# A nanobody against an RNA-binding protein, mutant by mutant

We start with a nanobody of 121 residues, which sits with its CDR2 and CDR3 loops against a surface made mostly of β-strands. That surface belongs to our target, an RNA-binding protein, or possibly one domain of it.

Here is the target: MVKPSGFLNEHLDEKVELLLKDGSTIEGTLIGYDDHMNLVLEDSEEKKKDKHRRIGTIVLRGNNVVTINPA

And here is the starting binder: QVQLVESGGGLVQPGGSLRLSCAASGISLSNKITGWYRQAPGKQRELVARSAFGGFKFYADSVKGRFTISRDNDKSTVYLQMNSLKPEDTAVYYCNIREPRTGGKPKINSWGQGTQVTVSS

Folding the sequences together gives this model.
């Protein structure tokens, strides 16, 4: 990804998958972001090993995100 | 019953300013996602500005620095301050207020009727 803000803009209101520094993944609908790559997701699910949790609406700090992929 | 009524549109010269209001009845703005969309003739409706949780605000690149979304929870009103207007901003502007999605379709997802903004020299 060459321009992270361009990718986020293209996937606004779409599901994305985030890999976090702790190795967990979060899948949710991207509804907002800022210049520091902090993200607001809704309808989110956390996947950690074989655990799945619905976590609703979250604000994620950009420094915790390793990769962002289309879901 | 939720009703949204936009106002504040009109005809304005390039470089001018308008302030749109979206008066909401039957709904509290607390914990709601609010947004302004616009649709020009022959185009798809596009998100212009959104106010989300945590104080995060999103603006389309075409309006960044010129438009400001805000709200007054006591008056249940959402605003869009539009400065330095350009002919390209000509469109019908719609207010959207909805709950965050949780495992499906939001229980509240309401749209106004729209207000026309025309920027013409």
């Amino acid at each position: 990804m060459v321009k992270p803000s361009g990718f986020l803009n293209e996937h606004l209101d779409e599901k994305v998958e985030l890999l976090l520094k702790d190795g967990s993944t979060i899948e949710g609908t991207l509804i907002g972001y800022d210049d520091h790559m902090n993200l607001v997701l809704e309808d989110s699910e956390e996947k950690k090993k074989d655990k799945h949790r619905r976590i609703g609406t979250i604000v994620l700090r950009g420094n915790n995100v390793v990769t962002i992929n289309p879901a | 019953q939720v009703q949204l009524v936009e106002s504040g549109g009109g005809l304005v010269q390039p470089g001018g300013s308008l302030r749109l209001s979206c008066a909401a009845s039957g709904i509290s703005l607390s914990n709601k996602i609010t947004g302004w969309y616009r649709q020009a003739p022959g185009k798809q409706r596009e998100l212009v500005a959104r106010s989300a949780f945590g104080g995060f605000k999103f603006y389309a690149d075409s309006v960044k620095g010129r438009f400001t979304i805000s709200r007054d929870n006591d008056k249940s009103t959402v605003y869009l301050q539009m400065n330095s207007l350009k002919p390209e901003d000509t469109a019908v502007y719609y207010c959207n207020i909805r709950e965050p999605r949780t495992g499906g379709k939001p229980k509240i997802n309401s749209w106004g009727q729209g207000t026309q903004v025309t920027v013409s020299s």

All structures and effects here come from computation, with outcomes judged by interface scores and nothing measured by experiment. Numbering runs sequentially along each chain and follows no antibody scheme.

In the binder's CDR2, Phe53 rests on target Thr57, Phe56 covers target Asn38, Val40 and Val59, and Phe58 lies against target Leu12 and Tyr33. Binder Arg50 forms a salt bridge with target Asp13 and hydrogen-bonds to the backbone of target Ile31, a residue that Ile33 of CDR1 also touches.

In CDR3, Arg98 pairs with target Glu42, while Arg101 and Gly103 use their backbones to hold the target's Glu42–Asp43 stretch. From the framework, Leu47 meets target Leu12 and Lys64 pairs with target Asp35.

This design is our first running best. Every mutation is in the binder, and each mutant is built on the running best and compared with it.

## 1. p.Arg101Tyr

We begin in CDR3 with p.Arg101Tyr, and the modelled interaction gets weaker. The arginine lies against target Glu42 and Asp43 and bonds to them through its backbone. Tyrosine cannot be placed reliably, so we can only infer that this acidic patch prefers a flexible, positive side chain to a neutral ring.

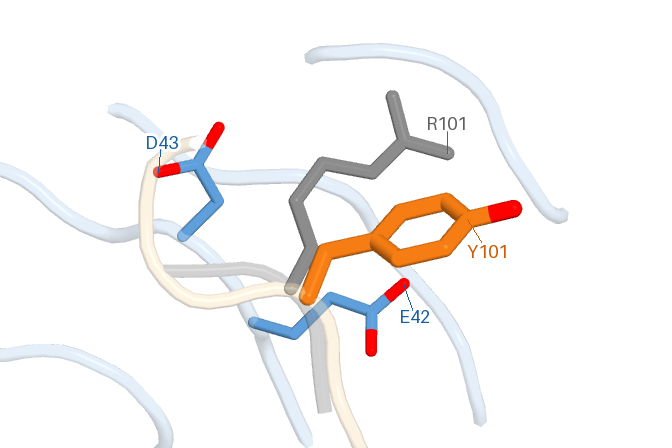
Here is p.Arg101Tyr beside target Glu42 and Asp43, with the old side chain gray, the new one orange and target residues blue. Only one of the repeated predictions is pictured each time, with dashes for its possible hydrogen bonds; the text goes by what most predictions agree on, which may be fewer bonds.

## 2. p.Phe58Asp

With p.Phe58Asp in CDR2, predicted affinity decreases sharply. The ring had covered target Leu12 and Tyr33, and the mutant has no dependable binding geometry. A carboxylate is costly to strip of water, which may make it a poor neighbour for these largely nonpolar residues.

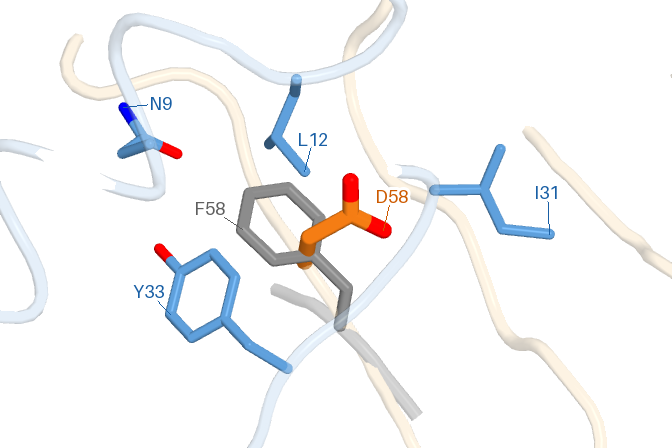
The mutation p.Phe58Asp is shown with target Asn9, Leu12, Ile31 and Tyr33.

## 3. p.Ile33Val and p.Thr102Asp

Combine p.Ile33Val in CDR1 with p.Thr102Asp in CDR3, and the modelled interface improves. The shorter valine now only grazes target Ile31. Where threonine merely brushed target Asp43, aspartate forms a salt bridge with target Arg54, although it sits near the like charge of Asp43. Binder Pro100 also settles onto target Thr57.

The salt bridge is a tempting explanation, but neither mutation is tested alone. Both enter the running best.

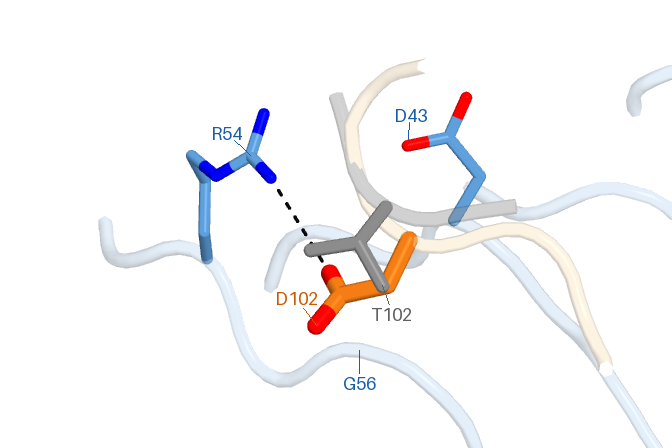
We see p.Thr102Asp among target Asp43, Arg54 and Gly56.

## 4. p.Arg98Asn and p.Asp102Arg

The pair p.Arg98Asn and p.Asp102Arg scores far below the running best. It removes the binder's salt-bridge partners for target Glu42 and Arg54, and may push a positive charge toward that arginine. With the mutant's placement uncertain, lost charge complementarity remains an inference.

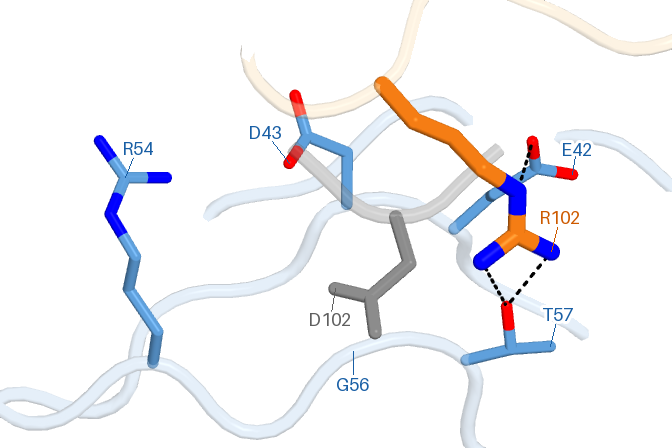
This view shows p.Asp102Arg with target Glu42, Asp43, Arg54, Gly56 and Thr57.

## 5. p.Val33Gln and p.Arg98Lys

When p.Val33Gln joins p.Arg98Lys, the modelled interface deteriorates badly. Valine had lightly touched target Ile31, and arginine had paired with target Glu42; the new contacts are unresolved. Lysine keeps the charge but lacks arginine's flat hydrogen-bonding group, while glutamine brings polarity to a greasy neighbour. Either could be responsible.

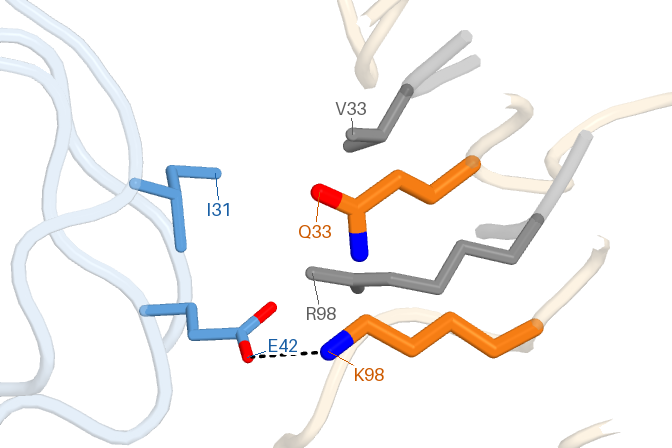
Both p.Arg98Lys and p.Val33Gln appear with target Ile31 and Glu42.

## 6. p.Phe56Gln and p.Gly103Leu

Next come p.Phe56Gln and p.Gly103Leu, and the mutant is far inferior by the score. In the running best, binder Phe56 spans target Gly32, Tyr33, Asp34, Asn38, Val40 and Val59, and the glycine's backbone bonds to target Asp43. Losing that broad aromatic cover is a plausible cause, though we have neither a trustworthy structure nor a separate test of each mutation.

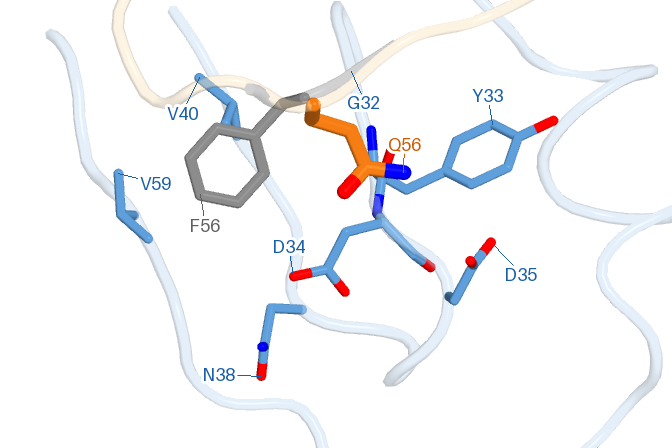
Laid onto the earlier design's pose, p.Phe56Gln is shown with target residues including Tyr33, Asn38, Val40 and Val59.

## 7. p.Tyr59Ser, p.Pro100Asn and p.Gly103Tyr

With p.Tyr59Ser, p.Pro100Asn and p.Gly103Tyr together, the modelled interaction gets much weaker. Beforehand, the binder's tyrosine skims target Asn9, its proline rests on target Thr57 and its glycine bonds to target Asp43. Afterwards, no clear arrangement emerges. Replacing both a proline and a glycine could reshape CDR3, but that is conjecture.

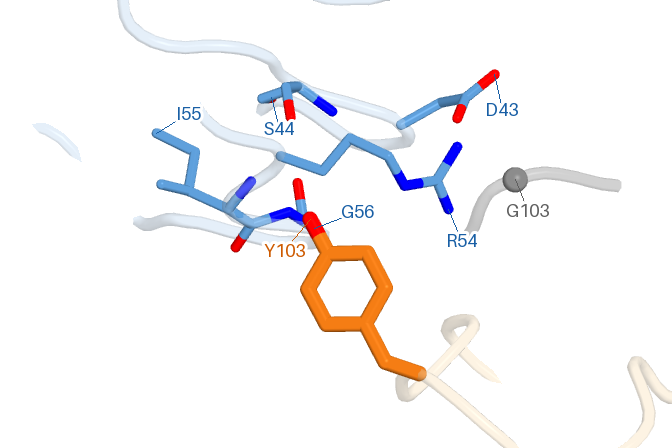
Here p.Gly103Tyr is overlaid on the earlier design's pose, near target Asp43, Ser44 and Arg54.

## 8. p.Arg50Lys, p.Phe56Ile and p.Asp102Ser

Take p.Arg50Lys, p.Phe56Ile and p.Asp102Ser, and predicted affinity decreases steeply. These replace the arginine that holds target Asp13 and Ile31, the ring over the patch around target Val40, and the acid paired with target Arg54. The new contacts cannot be read reliably, so we cannot divide the cost among them.

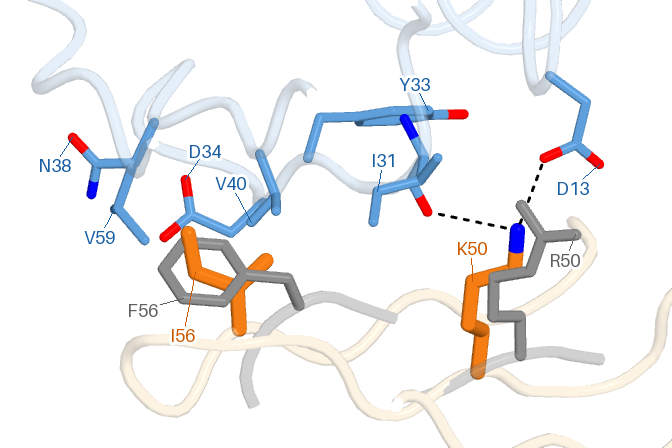
The close-up places p.Phe56Ile and p.Arg50Lys among target residues including Asp13, Ile31, Tyr33 and Val40.

## 9. p.Arg101Pro, p.Asp102Thr and p.Lys107Arg

This CDR3 mutant carries p.Arg101Pro, p.Asp102Thr and p.Lys107Arg, and it scores far below the running best. Binder Arg101 by now adds a salt bridge with target Glu42 to its backbone bonds. Proline has neither that charge nor a backbone NH, and threonine cannot form a salt bridge with target Arg54. These look likelier causes than replacing binder Lys107, which has no steady contact, though the mutant's position is uncertain.

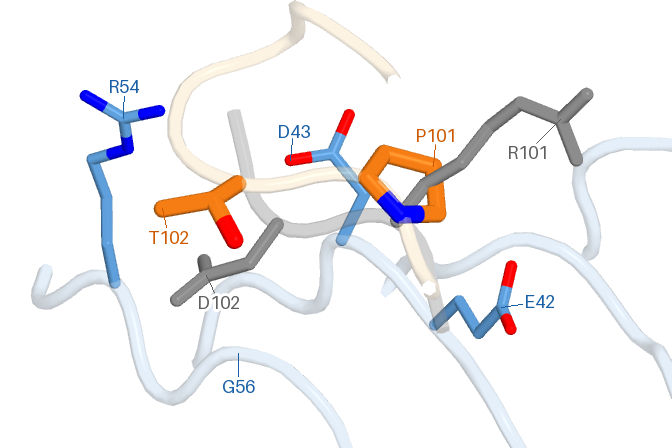
We see p.Arg101Pro and p.Asp102Thr with target Glu42, Asp43, Arg54 and Gly56.

## 10. p.Phe56Lys and p.Lys57Leu

Back in CDR2, p.Phe56Lys with p.Lys57Leu makes the modelled interaction much weaker. No convincing complex is predicted. Binder Lys57 had bonded to target Tyr33 backbone to backbone, which leucine could in principle do too. Suspicion therefore leans toward the charge that replaces the ring over target Val40 and Val59.

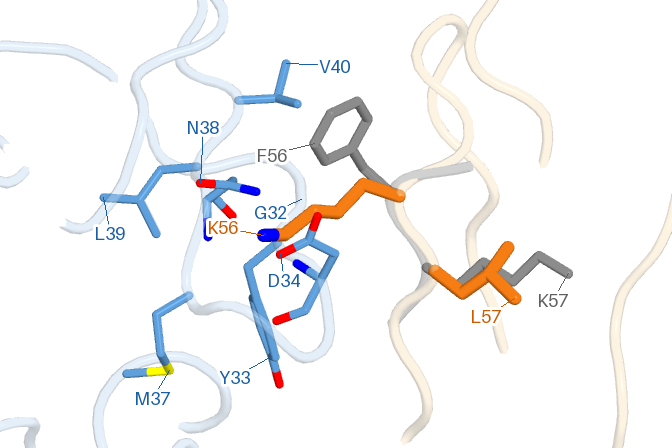
Superimposed on the earlier design's pose, p.Phe56Lys and p.Lys57Leu appear with target residues including Tyr33, Asp34, Asn38 and Val40.

## 11. p.Phe58Ser

With p.Phe58Ser, predicted affinity stays about the same, and the running best stands. The ring, which in that design lies against target Asn9 and Leu12, gives way to a serine touching target Tyr33. Binder Arg50 loses its hydrogen bond to the backbone of target Ile31. So the ring seems dispensable, suggesting that aspartate's earlier problem was its charge.

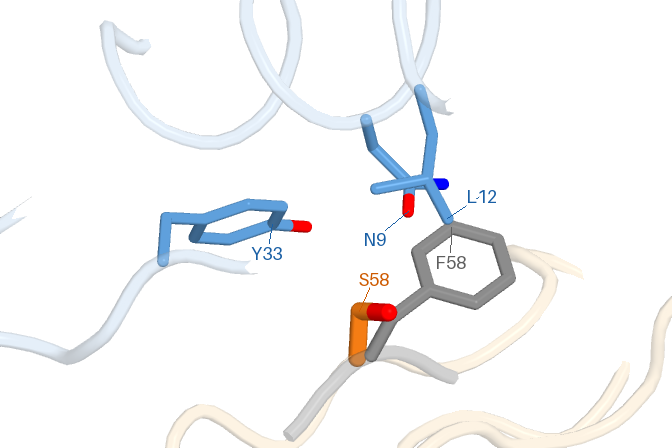
Target Asn9, Leu12 and Tyr33 are drawn around p.Phe58Ser.

## 12. p.Arg101Gly and p.Gly103His

Under p.Arg101Gly and p.Gly103His, the modelled interface deteriorates severely. Both original residues bond to target Asp43 through their backbones, and the arginine also pairs with target Glu42. Glycine removes that side chain and may loosen the loop, but without a reliable structure we cannot separate its effect from histidine's.

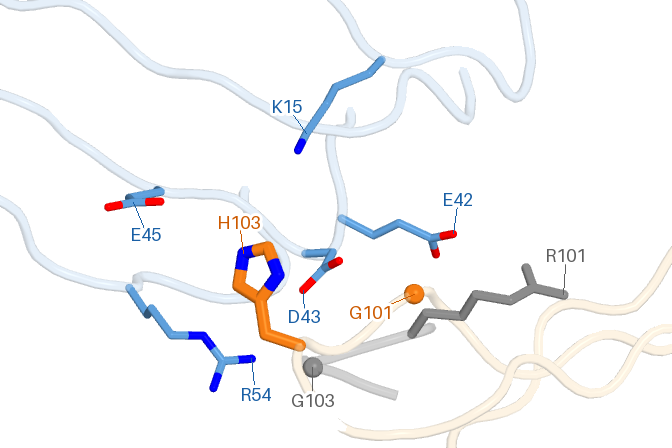
Here are p.Arg101Gly and p.Gly103His with target Lys15, Glu42, Asp43, Glu45 and Arg54.

## 13. p.Gly103Met

On its own, p.Gly103Met scores about level with the running best and is not kept. Methionine makes the same backbone hydrogen bond to target Asp43 that glycine does. There is evidently room for a side chain here, so the earlier losses involving this position may stem from the accompanying mutations, although leucine, tyrosine and histidine are untested alone.

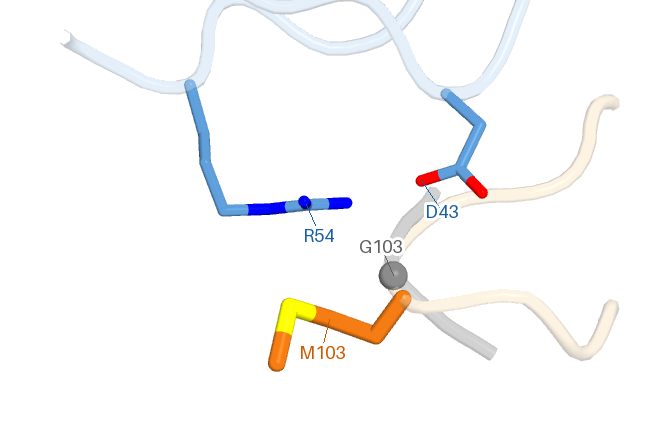
This view shows p.Gly103Met beside target Asp43 and Arg54.

## 14. p.Phe58Asn

With p.Phe58Asn, the modelled interaction gets stronger, and we have a new running best. In place of the ring's contacts with target Asn9 and Leu12, asparagine lies against target Tyr33 and hydrogen-bonds to its backbone.

Compare the alternatives. Serine touches the same tyrosine without making that bond, and aspartate has asparagine's shape but carries a charge and lacks its donor group. A neutral amide of this reach appears to suit the exposed backbone.

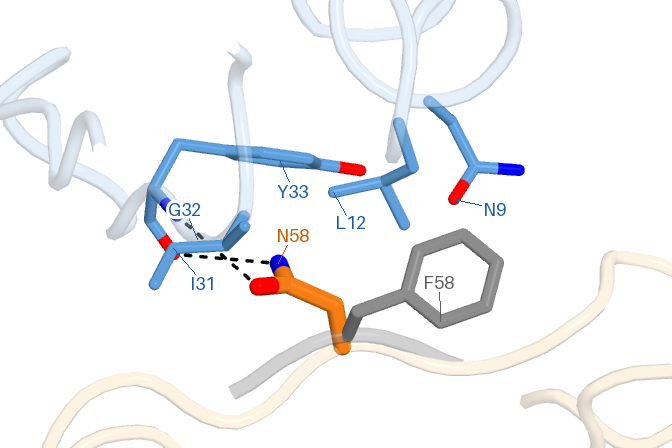
The mutation p.Phe58Asn is drawn with target Asn9, Leu12, Ile31, Gly32 and Tyr33.

## 15. p.Pro100Arg

The p.Pro100Arg mutant is inferior by the score. Arginine rests on target Thr57, as proline did. Binder Arg50, Asn58 and Arg101 gain contacts with target Ile31, Gly32 and Thr57 respectively, and binder Asp102 is no longer close to target Asp43, while binder Phe56 loses touch with target Gly32. These contacts do not explain the decline; perhaps proline's rigidity matters.

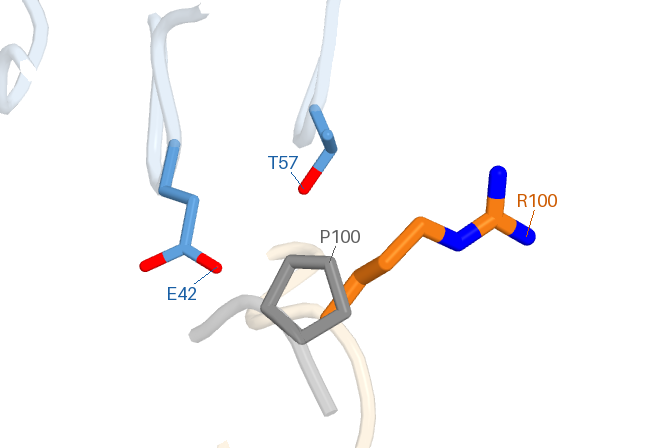
We see p.Pro100Arg next to target Glu42 and Thr57.

## 16. p.Lys57Arg and p.Asn58Asp

Pair p.Lys57Arg with p.Asn58Asp, and predicted affinity decreases greatly. The lysine only skims target Tyr33 at this stage, whereas the asparagine bonds to its backbone. The mutant cannot be positioned with confidence. Arginine may contribute, but the result echoes mutant 2, where aspartate at binder position 58 was costly by itself.

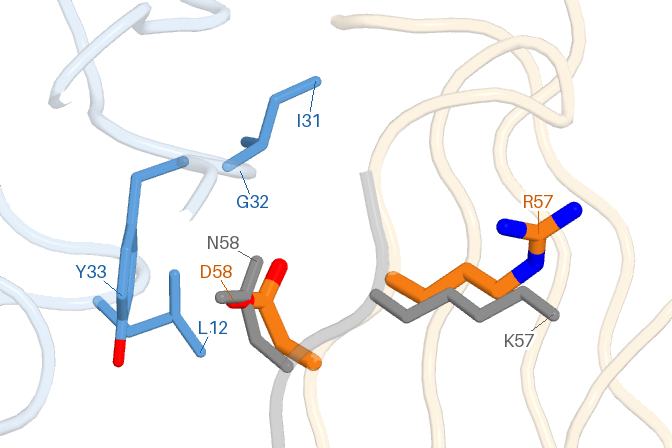
Both p.Asn58Asp and p.Lys57Arg are shown with target Leu12, Ile31, Gly32 and Tyr33.

## 17. p.Lys57Ile

The single mutation p.Lys57Ile leaves predicted affinity essentially unchanged, so the running best stays. Isoleucine, like lysine, makes only glancing contact with target Tyr33. That fits a side chain with little part in the interface.

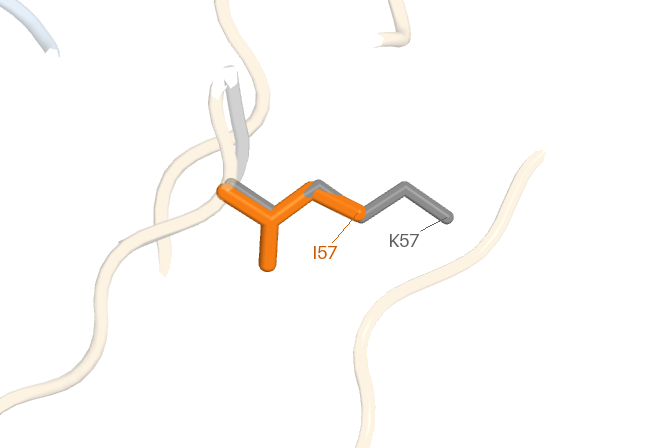
Here is p.Lys57Ile, with no target residue close enough to be drawn.

## 18. p.Ala52Val, p.Gly55Ser and p.Lys57Ile

With p.Ala52Val, p.Gly55Ser and p.Lys57Ile, predicted affinity increases, and all three enter the running best. Alanine touched target Val40, and valine reaches target Ile31 as well. Binder position 55 still has no steady contact, position 57 still grazes target Tyr33, and binder Tyr59 gains a backbone hydrogen bond to target Asn9.

Since the isoleucine was neutral alone, fuller hydrophobic packing by valine is an attractive reading. An effect of serine on loop shape, or of the combination, remains possible.

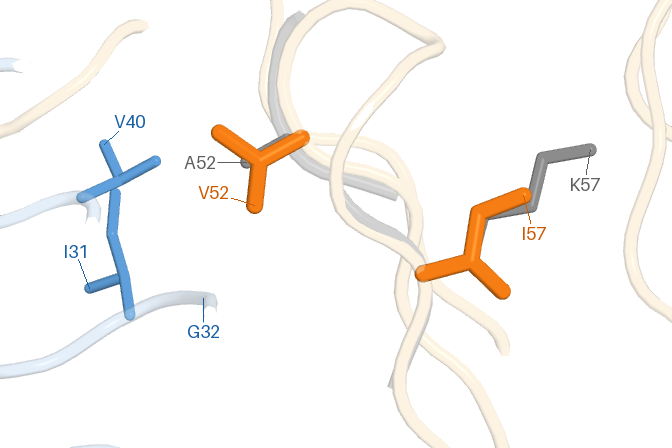
The close-up shows p.Ala52Val and p.Lys57Ile with target Ile31, Gly32 and Val40.

## 19. p.Arg50Trp, p.Arg98Thr and p.Arg101Lys

Introduce p.Arg50Trp, p.Arg98Thr and p.Arg101Lys, and the modelled interface deteriorates sharply. The first arginine had paired with target Asp13, the others with target Glu42, and only the lysine retains a charge. No dependable arrangement is found, so lost salt bridges and tryptophan's bulk are both candidate causes.

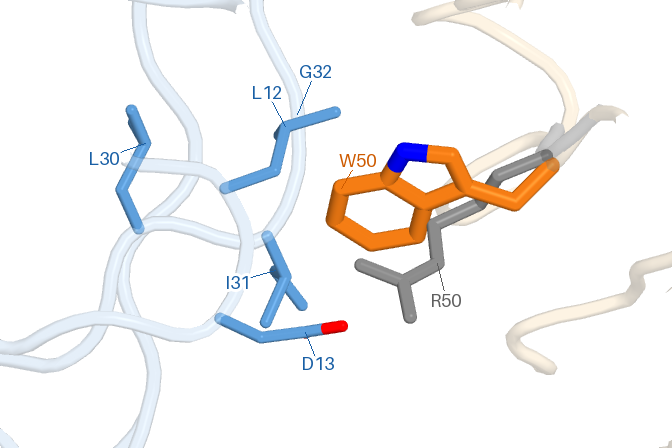
Laid onto the earlier design's pose, p.Arg50Trp appears with target Leu12, Asp13, Leu30, Ile31 and Gly32.

## What this target wants

The best design overall is mutant 18, which scores far above the start and has a confidently predicted interface. It carries p.Ile33Val, p.Ala52Val, p.Gly55Ser, p.Lys57Ile, p.Phe58Asn and p.Thr102Asp.

Here is its sequence: QVQLVESGGGLVQPGGSLRLSCAASGISLSNKVTGWYRQAPGKQRELVARSVFGSFINYADSVKGRFTISRDNDKSTVYLQMNSLKPEDTAVYYCNIREPRDGGKPKINSWGQGTQVTVSS

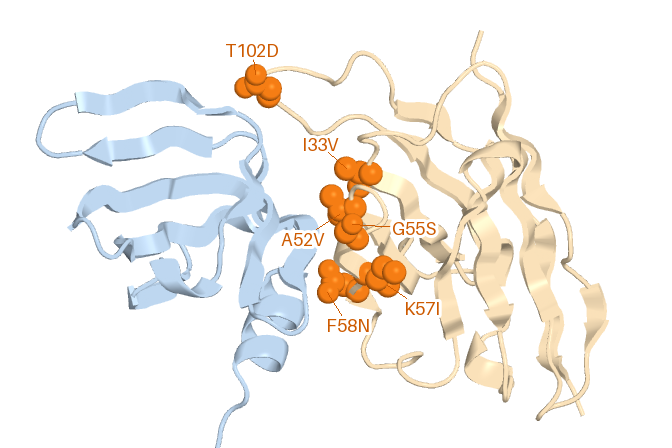
The whole final complex shows the target in pale blue and the binder in pale orange, with side chains that differ from the start as orange spheres.

The predictions favor a hydrophobic centre in CDR2, with binder Val52, Phe53 and Phe56 covering the surface around target Ile31, Val40 and Val59. Beside it they favor a neutral amide at binder position 58, bonded to the backbone of target Tyr33. That is the one gain we can assign to a single mutation. Nearby, binder Tyr59 and Asp61 hydrogen-bond to target Asn9.

Around that centre, they favor matched charges: binder Arg50 for target Asp13, binder Arg98 and Arg101 for target Glu42, and binder Asp102 for target Arg54. In CDR3 they prefer proline to arginine against target Thr57, with the loop's backbone holding target Asp43. There is some freedom at binder positions 57 and 103, which accept isoleucine and methionine respectively.

What should we avoid? The clearest predicted penalty is for aspartate at binder position 58, and single mutations also argue for keeping binder Pro100 and Arg101. Every mutant that replaces binder Arg50, Phe56, Arg98 or Asp102 scores far lower, although always with other mutations present. On that evidence, the predictions favor leaving the central ring and the salt bridges intact while refining the fit beside them.